# Reshaping a minibinder against a bacterial nucleotide kinase

The target, a nucleotide kinase sequence from Levilinea saccharolytica: MIITGWRGIGKTSLCRVAADLARDAGWTVRGVCSPTRFENGRKQGKDALDLSTQQQRPLAAYAPPPADPEWILDPEALAWGDAAFRSAVPADLLVVDELGPYELEHGQGWLSALRALDSAQYRLALAVVRPELIPIARQRWPHGEIITLWSAAQAPGLAAAWLAAAA

The starting design, an 84-residue minibinder: SYPPRKLTSQQIRDLKELKAEQLREAAAFFGDDFADPLIRGYYDRAKAALAEARRADDARANDLIFEIQDLLELVVERFQERHQ

The site combined the target's loop residues Trp6, Arg7, Ile9 and Trp150 with a helical stretch from Pro131 to Arg138 and nearby Glu105. The binder faced it with its first and third helices and its N-terminal loop. Every structure and outcome here was computed, and no binding was measured.

## D14N/F30H

The predicted effect of D14N/F30H was strongly negative. In the binder's first helix, Asp14 had rested on the target's Pro135 and Phe30 on its Trp150. A more polar histidine may suit that tryptophan less well, but the model could not place this design reliably.

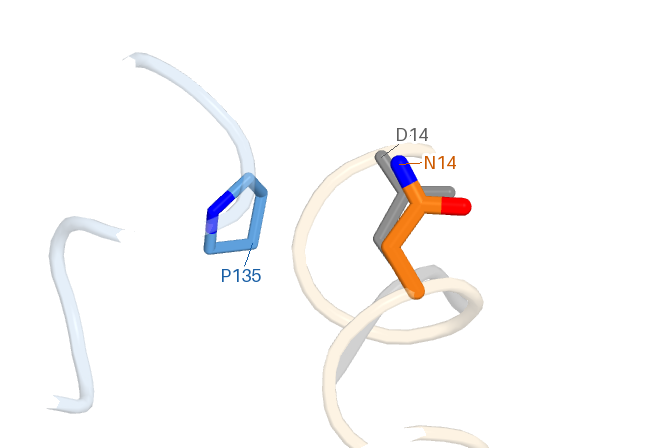
D14N beside the target's Pro135, with the old side chain gray, the new one orange and target residues blue. Throughout, dashed lines are the polar contacts of just the one model drawn; the text counts only contacts that most of the models share.

## Y2R/Q22Y/E25M

Y2R/Q22Y/E25M made a much poorer predicted binder, with no dependable docking. Loop residue Tyr2 had lacked a steady partner, but Gln22 and Glu25 in the first helix had hydrogen-bonded to the target's Thr148 and Trp150, respectively. Methionine is badly equipped for such a bond.

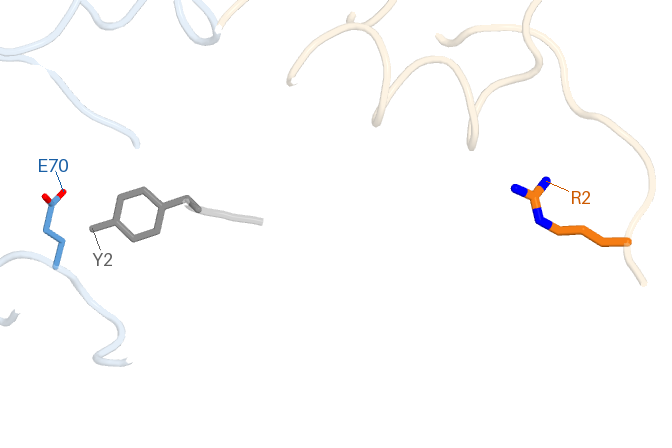
Y2R laid onto the earlier design's pose, with the target's Glu70.

## K19N/F66Y/V76I

This design underperformed in silico. Asn19 lost lysine's faint touch on the target's Pro131, Tyr66 only grazed its Glu132, and Ile76 traded its Ile9 for Trp6 while keeping Trp150. Salt bridges formed elsewhere, but binder Gln22 and Glu25 lost their hydrogen bonds, which may have mattered more.

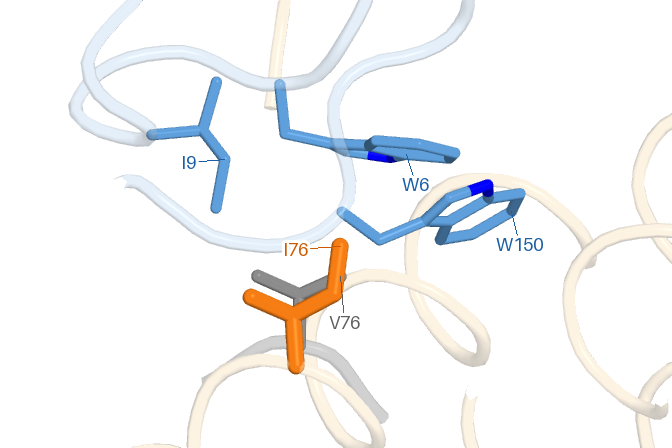
V76I with the target's Trp6, Ile9 and Trp150.

## R5N/E25Q

Predicted binding fell sharply with R5N/E25Q. Gln25 bonded to the target's Trp150 as glutamate had, but neutral Asn5 gave up the loop's salt bridge to the target's Glu105, making it the likelier culprit. Binder Asp14 also left the target's Pro135, and Leu15 its Glu132.

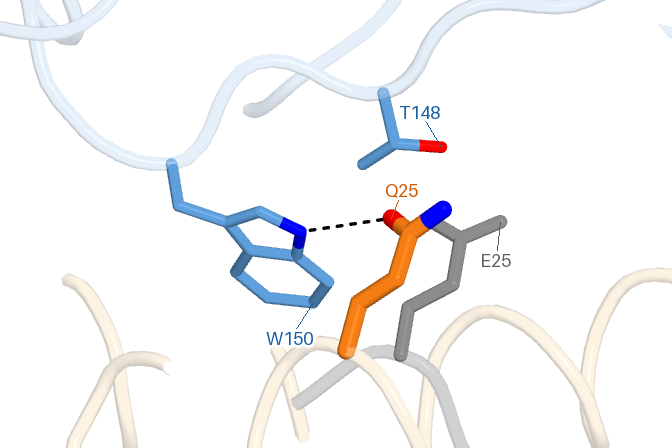
E25Q with the target's Thr148 and Trp150.

## Y2H/K19R

Y2H/K19R underperformed badly in silico. His2 gained packing and a hydrogen bond with the target's Glu70, while Arg19 brushed its Pro131 just as lysine had. These contacts do not explain the drop.

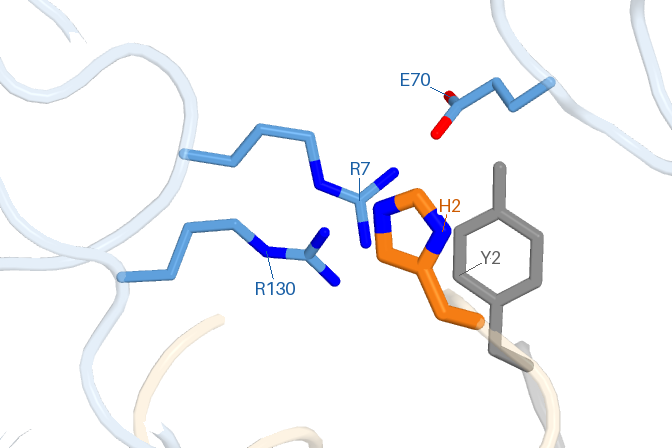
Y2H with the target's Arg7, Glu70 and Arg130.

## L15V/F66Q/V76I

Here the predicted effect was negative. The shorter Val15 kept the target's Pro135 but no longer reached its Glu132, which Gln66 also left. Ile76 again exchanged the target's Ile9 for Trp6. Uncovering Glu132 from both helices is a plausible cost.

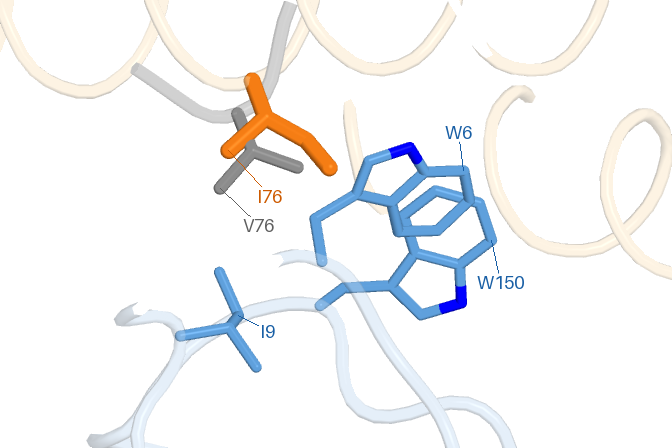
V76I beside the target's Trp6, Ile9 and Trp150.

## L18F/E25S/Q69H

L18F/E25S/Q69H gave a better predicted binder. In the first helix, Leu18 had touched only the target's Ile134, whereas Phe18 spread across Thr4, Pro131, Ile134 and Ile146, a largely nonpolar patch suited to a broad ring. Little Ser25 preserved the hydrogen bond and packing with the target's Trp150.

In the third helix, His69 gave up glutamine's bond to the backbone of the target's Glu132. It kept a backbone hydrogen bond to the target's Trp6, bonded to that residue again and lay against it and Pro131. Binder Glu21 also paired with the target's Arg138. Broader packing probably helped, though no single change can take the credit. All three were carried forward in the best design so far.

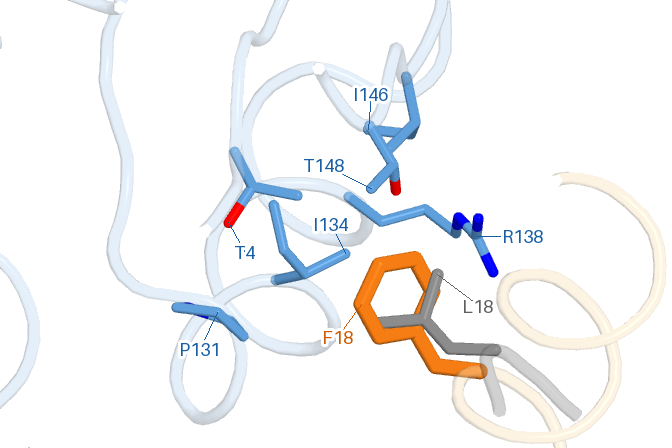
L18F among the target's Thr4, Pro131, Ile134, Arg138, Ile146 and Thr148.

## Q11M/V76I

This pair outperformed the best design so far in silico, and both changes were kept. In the first helix, Met11 traded a hydrogen bond with the target's Glu105 for glancing contacts with Glu105, Glu132, Pro135 and Ile136. In the third, Val76 had by now reached only the target's Trp150, while the larger Ile76 also met Trp6 and Ile9.

Extra nonpolar contact may explain the gain. However, V76I had also appeared in two poorer designs, so its own contribution remained uncertain.

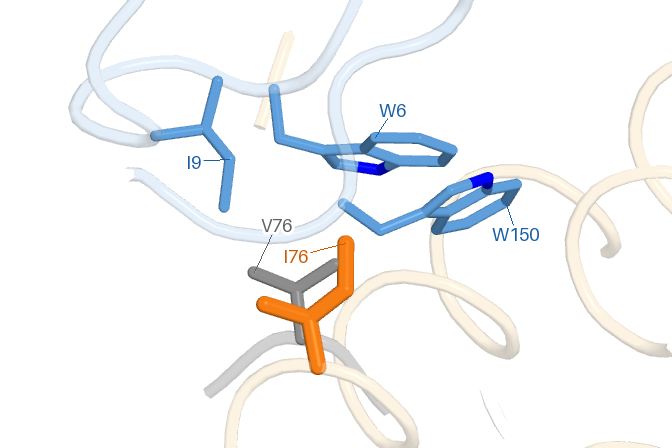
V76I among the target's Trp6, Ile9 and Trp150.

## Q22M/F66A/I76Y

The predicted effect was heavily negative, and no trustworthy complex emerged. The changes removed Gln22's bond to the target's Thr148 and the Phe66 ring, which was again lying on its Glu132. Tyr76 may also have been too bulky for the space isoleucine had filled.

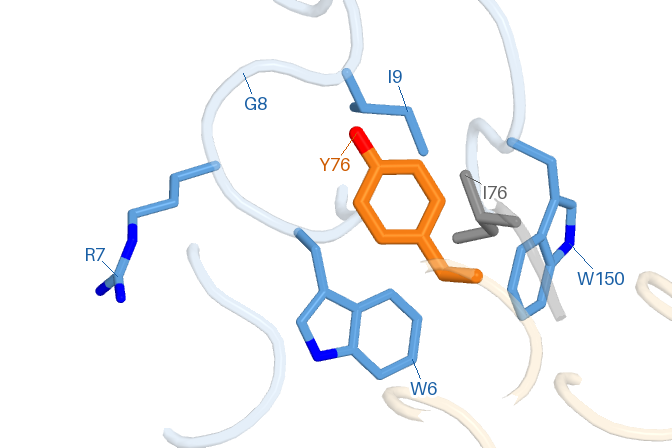
I76Y with the target's Trp6, Arg7, Gly8, Ile9 and Trp150.

## A26I/F30K

A26I/F30K was a far poorer predicted binder. Ile26 touched the target's Trp150 as alanine had, but charged Lys30 did not replace phenylalanine there. Binder Ser25 lost its hydrogen bond, and Phe29 left the target's Ser151 and Gln154. Added bulk or the missing ring may have unsettled this cluster.

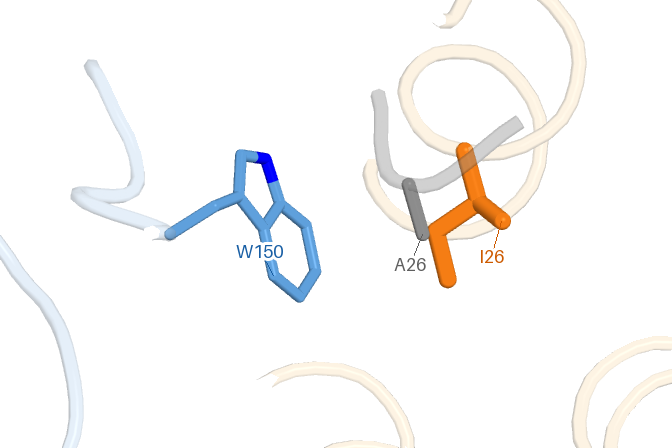
A26I against the target's Trp150.

## R5M/S25N/A26M

These changes underperformed by a wide margin in silico. Met5 lay against the target's Glu105 and Leu133 but could form no salt bridge. Asn25 scarcely reached the target's Trp150, although Met26 stayed on it. Binder Tyr2, which in the best design so far bonded to the target's Glu98 and nestled against Arg7 and Pro131, lost those contacts, suggesting a displaced loop.

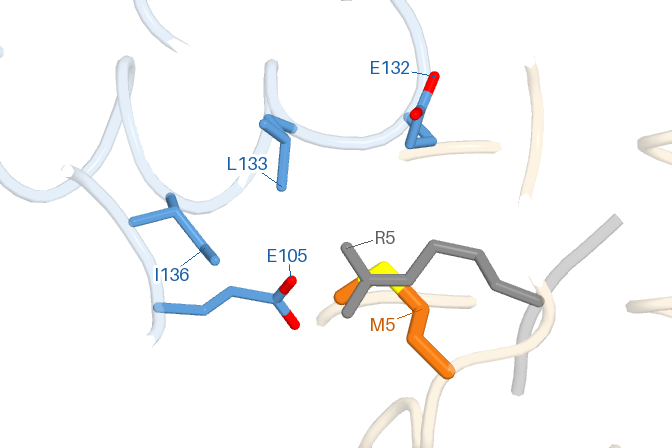
R5M, with the old binder laid onto the new pose, near the target's Glu105, Glu132, Leu133 and Ile136.

## P3E/S25F

P3E/S25F had a large negative predicted effect and left the binder's placement uncertain. Loop residue Pro3 had only skimmed the target's Arg7. Phe25 could not supply serine's side-chain hydrogen bond to the target's Trp150 and may have crowded it.

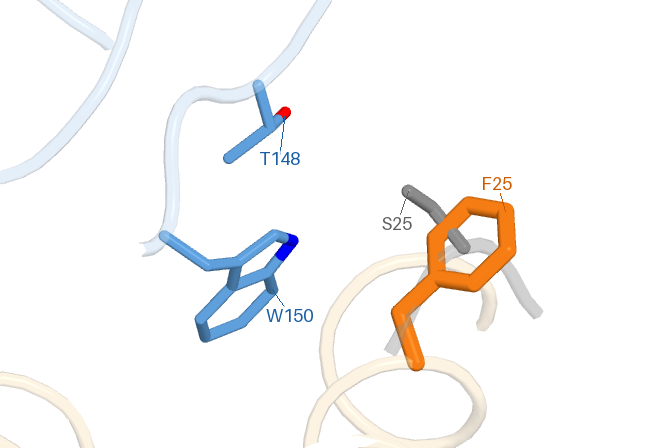
S25F with the target's Thr148 and Trp150.

## P3S/E21T

The result was a poorer predicted binder. Short, neutral Thr21 lost the salt bridge to the target's Arg138. Ser3 found no steady partner, and neighboring Tyr2 moved from the target's Arg7, Glu98 and Arg130 to Glu132. Proline's stiffness may have helped position the loop.

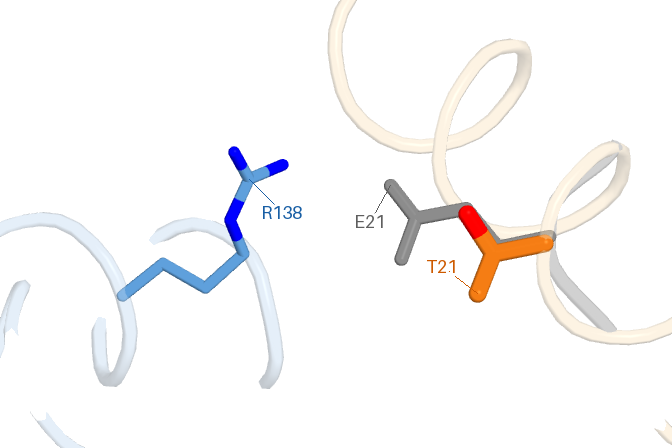
E21T with the target's Arg138.

## P3W/F18W/H69D

In silico, this trio underperformed. Trp18 kept phenylalanine's partners and added the target's Pro135 and a bond to its Pro131 backbone, while Trp3 reached its Glu132. However, Asp69 lost histidine's extra hydrogen bond to the target's Trp6, and binder Tyr2 was dislodged again. Those losses may have outweighed the new contacts.

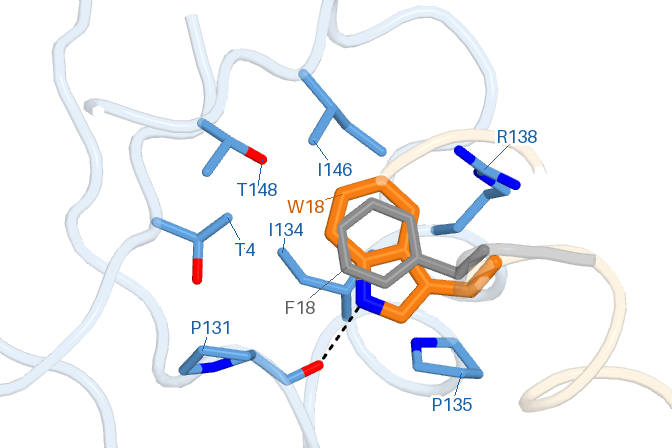
F18W among the target's Thr4, Pro131, Ile134, Pro135, Arg138, Ile146 and Thr148.

## R5Y/F18L/S25E

Predicted binding suffered greatly. Back at leucine, position 18 held the target's Ile134 but lost Thr4 and Ile146, while Glu25 matched serine's contacts. Tyr5 replaced the salt bridge with packing on the target's Glu105 and Ile136, and binder Tyr2 shifted to its Tyr102 and His106. Both the lost charge and the smaller nonpolar footprint could have contributed.

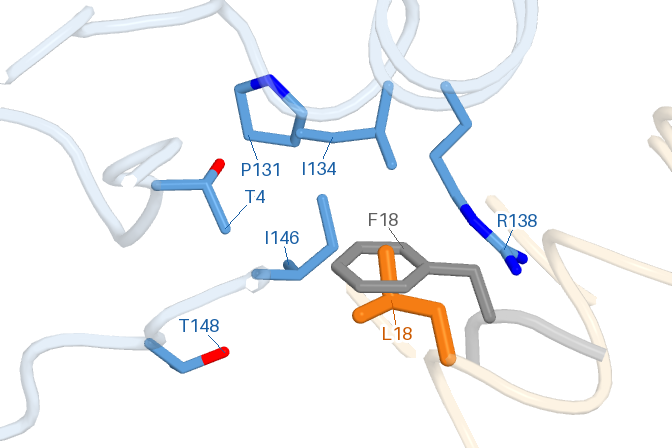
F18L with the target's Thr4, Pro131, Ile134, Arg138, Ile146 and Thr148.

## Y2D/F29L/I76V

This design was a much poorer predicted binder. Asp2 formed a salt bridge with the target's Arg7, but lost tyrosine's packing and sat near the like-charged target Glu70. Leu29 kept the target's Trp150 without reaching Ser151 or Gln154. Val76 retained all of isoleucine's partners, which points toward the two lost rings.

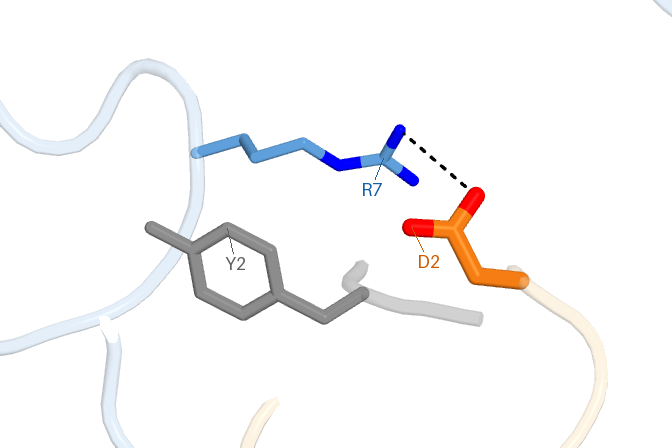
Y2D, with the old binder laid onto the new pose, beside the target's Arg7.

## L15W/F29H

For L15W/F29H, the predicted effect was steeply negative. Trp15 touched the target's Glu132 and Pro135 as leucine had, while His29 kept its Trp150 and Gln154 but lost Ser151. Binder Tyr2 also lost its hold on the target's Arg7, Glu98 and Arg130, perhaps because the larger Trp15 shifted the binder.

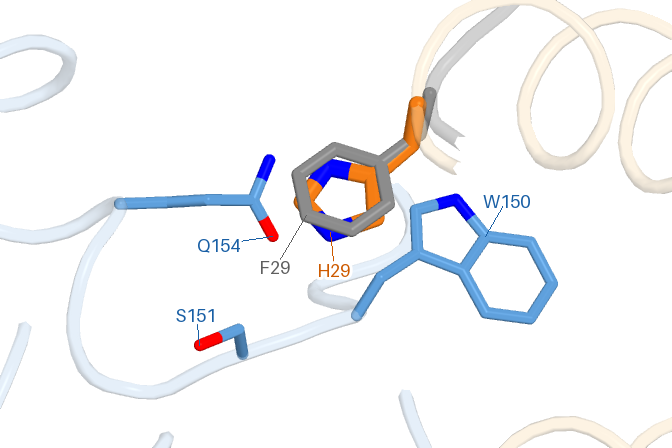
F29H with the target's Trp150, Ser151 and Gln154.

## The best design overall

The best design carried Q11M/L18F/E25S/Q69H/V76I. It was a far better predicted binder than the start, with a confidently modelled interface.

Its sequence: SYPPRKLTSQMIRDLKEFKAEQLRSAAAFFGDDFADPLIRGYYDRAKAALAEARRADDARANDLIFEIHDLLELVIERFQERHQ

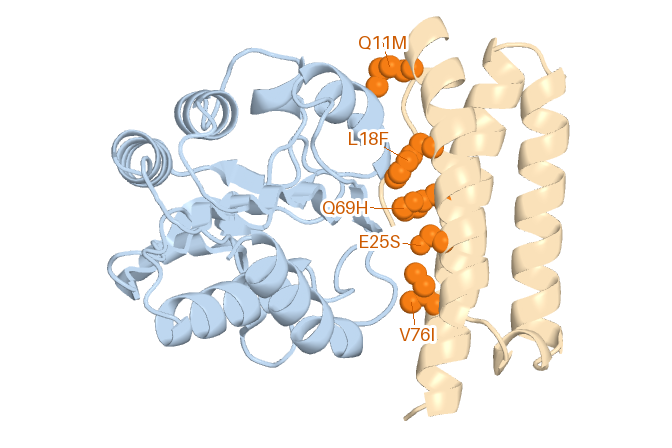
The final complex, with the target pale blue, the binder pale orange and side chains that differ from the start as orange spheres.

## What this target wants

The predictions favor enclosing the target's two tryptophans. Around Trp150, the binder used small residues at 25 (a hydrogen-bonding serine) and 26, and phenylalanines at 29 and 30. Against Trp6 it set a hydrogen-bonding histidine at 69, supported by Leu72 and Glu73. A branched aliphatic residue at 76 bridged both tryptophans and the target's Ile9.

Elsewhere, the models favor phenylalanine at 18 over the target's Ile134 and Ile146, with binder Leu15 and Phe66 covering its Glu132. The preferred polar anchors were binder Arg5 to target Glu105, Glu21 to Arg138, Gln22 to Thr148 and Tyr2 to Glu98.

The predictions argue against neutralizing those salt bridges, replacing Tyr2 or Pro3, crowding positions 25, 26 or 76, and giving up the phenylalanines at 29 and 30. Since changes always came in groups, each preference remains an inference.